# Mutating a minibinder against a Deinococcus HDIG-domain protein

How can a small helical protein cover a surface where greasy side chains lie among charged ones? It must bury the former without stranding the latter. The target posing this problem is a putative HDIG-domain nucleotidyltransferase from Deinococcus. Every structure and outcome here is computed, and none is measured experimentally.

Target: MGLALEVRDGETKGHTDRVTALALRLARALRWGAYLHDIGKIAIPDTVLLKPGSLDAYEWAVMRSHVLEGLRFAQTLGFLPQAALEVVADHHERWDGQGYPADKAGHEISLAGRLFALCDVYNALTSERPYKAAWSPRAALAEIEAQAGRHFDPELTQLFVQVIGVHQALSH

Starting binder: MEEFEKKFEKIVKKFAEDPKKYKKELIKVFKEAEEKGLDFEFVIVILKNLIREKGDEETIKLFLKVIFEEMEKE

Each round mutates the binder, starting from the best design so far and comparing against it.

## Round 1: I to V at position 46, K to I at position 61, M to K at position 71

Q: How do these mutations in helices 3 and 4 fare?

A: Together they are predicted to be strongly deleterious and are dropped. Originally, binder K61 touches target F73 and L77, M71 touches target R31, W32 and Y35, and I46 has no lasting partner. The mutant cannot be placed reliably, so contacts cannot explain the loss.

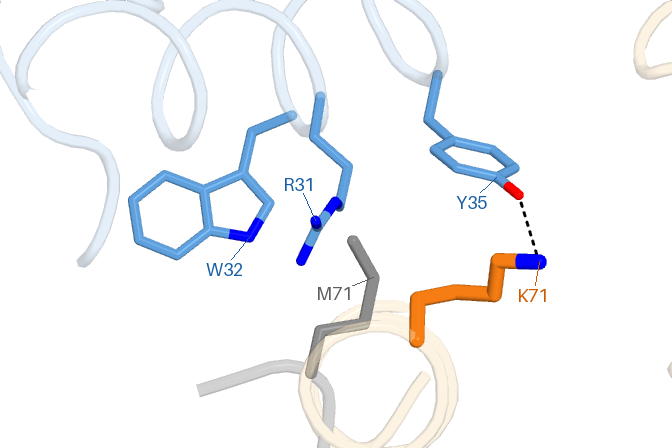
M to K at position 71 near target R31, W32 and Y35, with old side chains gray, new ones orange and target residues blue. In every panel, a dashed line is a polar contact in that particular model; the text follows the consensus of the predictions, so the two can differ.

## Round 2: F to Y at position 42, K to R at position 48, R to K at position 52

Q: What do conservative swaps in helix 3 do?

A: Binding becomes more likely, by the model, and all three are kept. Binder R48 retains lysine's contacts with target I42, D46 and the I44 backbone, adding L49 and a hydrogen bond to the K41 backbone. Position 52 still pairs with target D46, while position 42 remains unengaged. Arginine's extra donors may help, but no mutation is isolated.

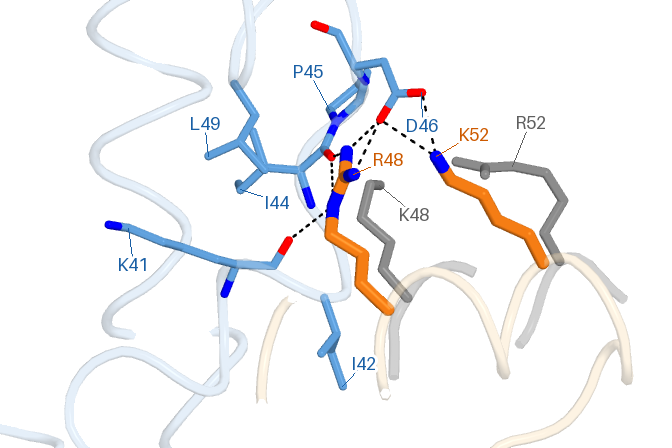
K to R at position 48 and R to K at position 52, near target K41, I44 and D46.

## Round 3: I to K at position 51

Q: Does a charge suit this helix 3 position?

A: The mutation is predicted to be beneficial and carries forward. Lysine touches target I42, as isoleucine does, and also hydrogen-bonds to its backbone. That polar tip probably explains the gain.

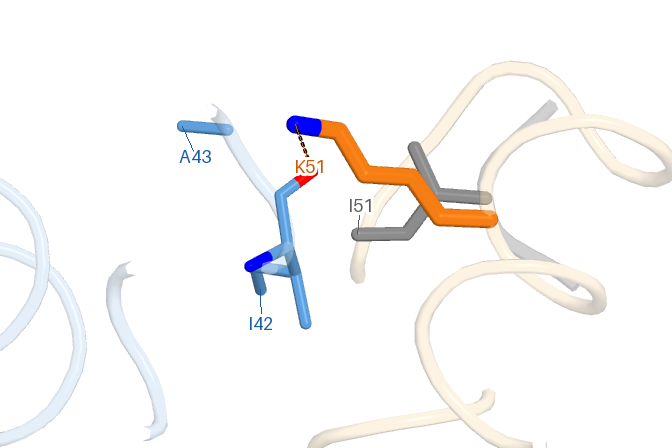
I to K at position 51, beside target I42 and A43.

## Round 4: F to Y at position 68

Q: What does a hydroxyl do in helix 4?

A: It makes binding more likely, by the model, and stays. The ring keeps target W32, F79 and L80, exchanges Y35 and L36 for P81, and gains a hydrogen bond to the F79 backbone, plausibly anchoring it. Elsewhere, binder F40 reaches target L36 and I67 reaches W32, while E74 loses its salt bridge to R31.

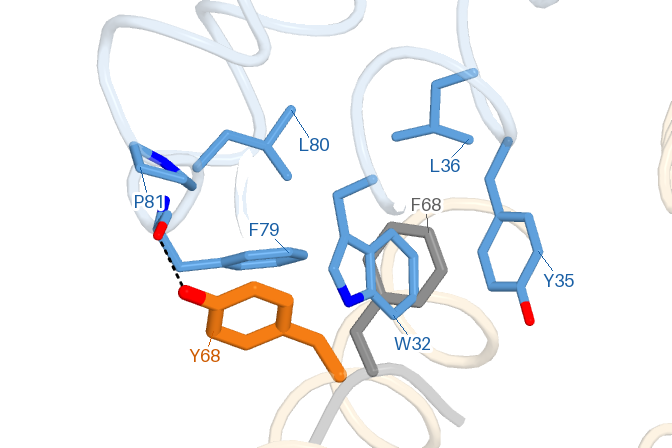
F to Y at position 68, among target W32, F79, L80 and P81.

## Round 5: R to L at position 48

Q: Can leucine serve here in helix 3?

A: The prediction is strongly deleterious, so arginine remains. Leucine touches target K41 and I42 but forfeits the backbone hydrogen bonds and the D46 salt bridge. This position apparently needs a long, positive donor.

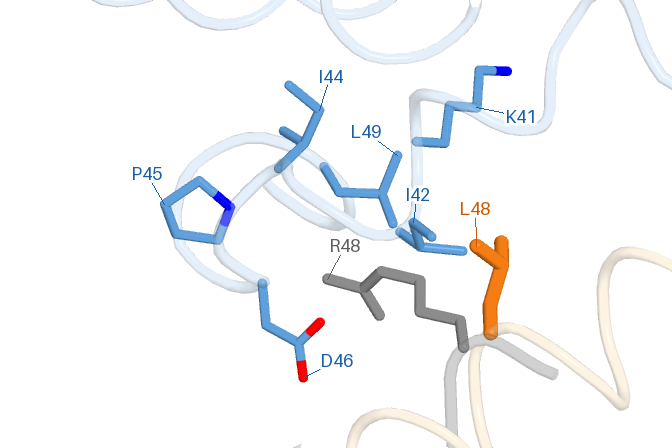
R to L at position 48, near target K41, I42, I44 and D46.

## Round 6: L to I at position 64

Q: Does branching matter in helix 4?

A: The swap is predicted to be neutral and is not kept. Both isomers meet target L36, F73 and L77, and isoleucine adds F79. This greasy patch seems to accept either shape.

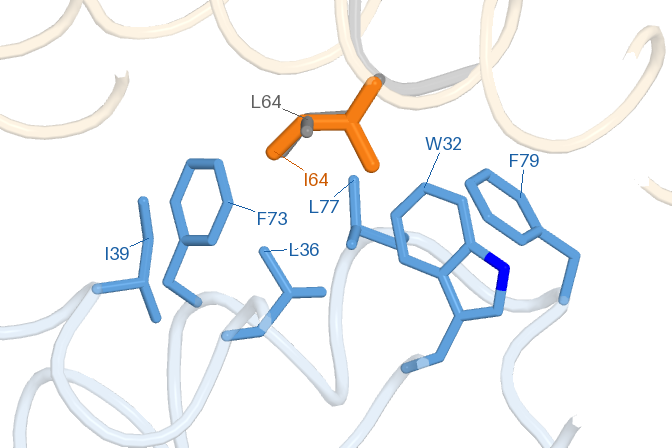
L to I at position 64, near target L36, F73, L77 and F79.

## Round 7: E to Q at position 41

Q: What follows from removing this helix 3 charge?

A: Binding is about as likely, by the model, and glutamate stays. Binder E41 rests against the like-charged target D38, which glutamine only grazes. Lost contact may offset the relief from repulsion.

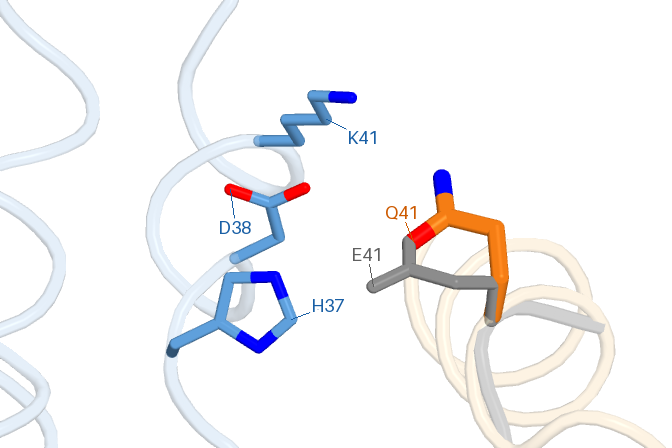
E to Q at position 41, near target D38 and K41.

## Round 8: F to R at position 40, K to I at position 61, L to M at position 64

Q: How does this combination across helices 3 and 4 fare?

A: It is much less likely to bind, by the model, and is discarded. Binder position 40 trades contact with target Y35 and L36 for a hydrogen bond to H37. Positions 61 and 64 keep their partners, with M64 adding target W32. Losing the ring is a plausible cause, though unproven.

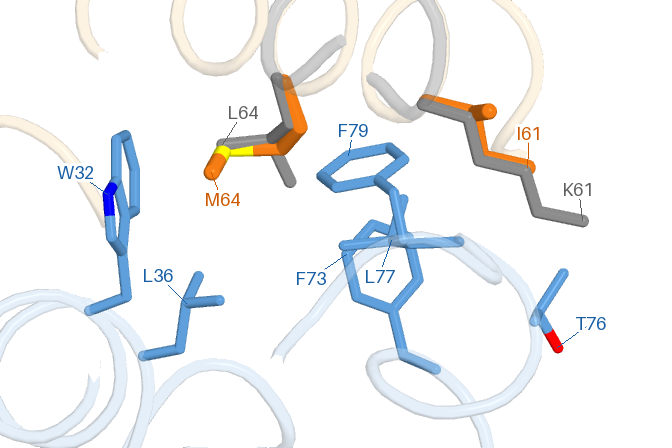
L to M at position 64 and K to I at position 61, near target W32, F73 and L77.

## Round 9: F to L at position 40

Q: Can an aliphatic group replace this helix 3 ring?

A: Leucine is predicted to be deleterious, so phenylalanine stays. Contact with target Y35 survives, but L36 is lost, as is binder K51's backbone hydrogen bond. The larger ring may help seat the whole helix.

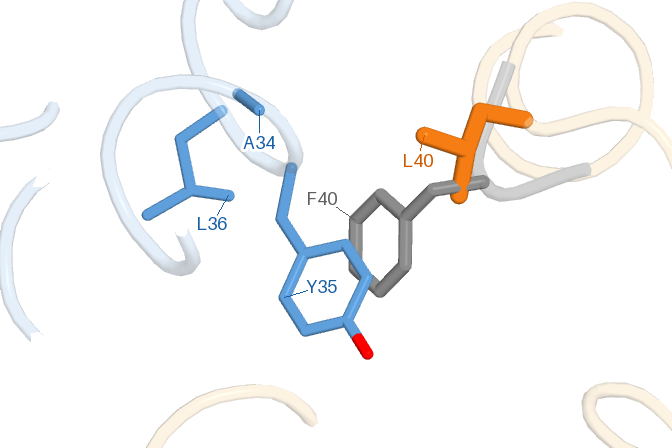
F to L at position 40, beside target Y35 and L36.

## Round 10: L to M at position 47, E to L at position 53, Y to E at position 68

Q: What happens when helices 3 and 4 change this way?

A: The set is predicted to be strongly deleterious and is rejected. Binder position 47 goes from grazing target I39 to contacting it and L36, while position 53 stays unengaged. E68 keeps target W32 and F79 but loses L80, P81 and the backbone hydrogen bond. A charge in this greasy region is probably costly, though not tested alone.

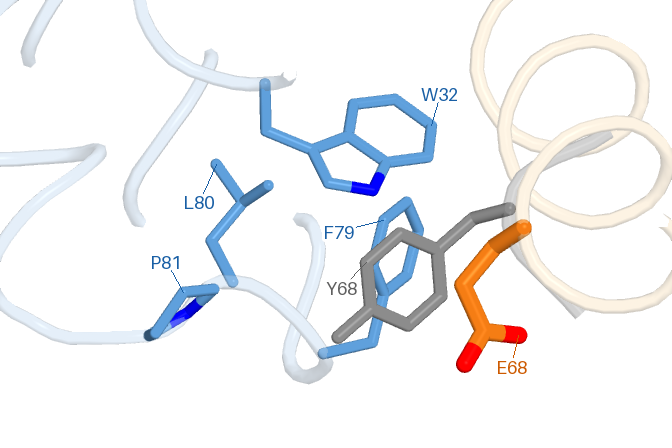
Y to E at position 68, among target W32, F79, L80 and P81.

## Round 11: M to K at position 71

Q: What does this helix 4 mutation do alone?

A: The predicted effect is neutral, and methionine remains. Lysine keeps target W32, loses Y35 and brings its charge near R31, at no evident cost. Round 1's loss therefore probably involves its other mutations, although the background differs.

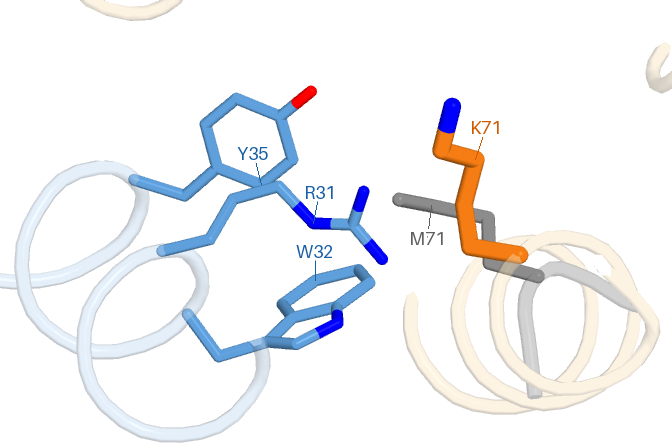
M to K at position 71, near target R31, W32 and Y35.

## Round 12: K to R at position 51

Q: Does the choice of cation matter here in helix 3?

A: The model finds binding about equally likely, so lysine stays. Arginine preserves the contact and backbone hydrogen bond with target I42, adding A43. Either donor seems sufficient.

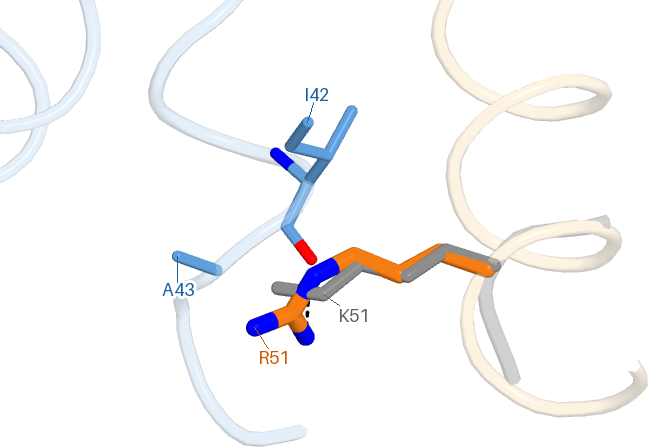
K to R at position 51, beside target I42 and A43.

## Round 13: M to I at position 71

Q: How does a branched residue fare here in helix 4?

A: It is predicted to be neutral and is not adopted. Isoleucine loses target R31 and Y35 but keeps W32, the partner shared by every residue tried here.

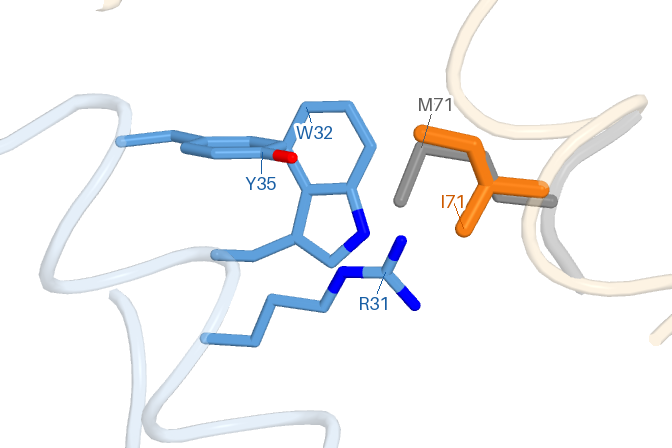
M to I at position 71, near target R31, W32 and Y35.

## Round 14: E to M at position 57

Q: Can methionine replace this helix 4 acid?

A: Binding becomes less likely, by the model, and glutamate is retained. Methionine keeps target F73 and gains I42 but gives up the R72 salt bridge, which apparently matters more.

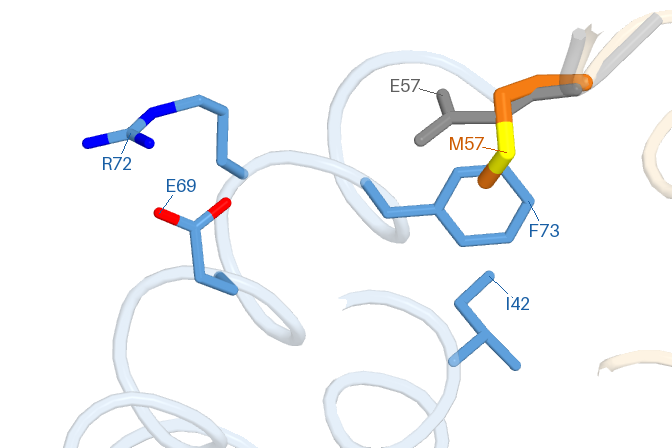
E to M at position 57, near target I42, R72 and F73.

## Round 15: E to I at position 74

Q: What does a greasy residue do in the terminal loop?

A: The predicted result is neutral, so glutamate stays. A backbone hydrogen bond with target R28 disappears, leaving isoleucine unengaged. Binder E72's new bonds to target R31 and W32 may compensate.

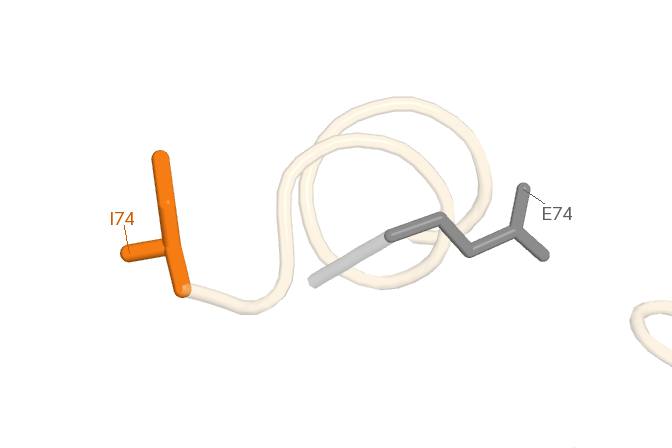
E to I at position 74, with the old binder overlaid on the new pose and no target residue close enough to draw.

## What this target wants

The best design overall comes from round 4 and includes the mutations of rounds 2 and 3. By the model, it is far more likely to bind than the start, with a confidently predicted interface.

Final binder: MEEFEKKFEKIVKKFAEDPKKYKKELIKVFKEAEEKGLDFEYVIVILRNLKKEKGDEETIKLFLKVIYEEMEKE

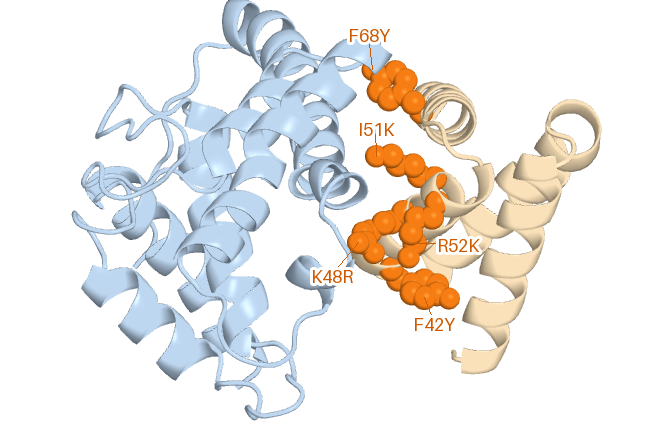
The final complex, with the target pale blue, the binder pale orange and mutated side chains as orange spheres.

The predictions favor binder aromatics against the greasy surface: phenylalanine at 40 for target Y35 and L36, and tyrosine at 68 for target W32 and the F79 loop. Leucine or isoleucine suits binder position 64.

They also favor long, positive donors, with arginine at binder position 48 and lysine or arginine at 51 reaching the target backbone from K41 to I44. Binder R48 and K52 pair with target D46, and binder E57 with target R72.

Binder positions 41, 71 and 74 tolerate the swaps tried. The predictions argue against shrinking the ring at 40, against greasy replacements at 48 or 57 and, less certainly, against charges at 40 or 68.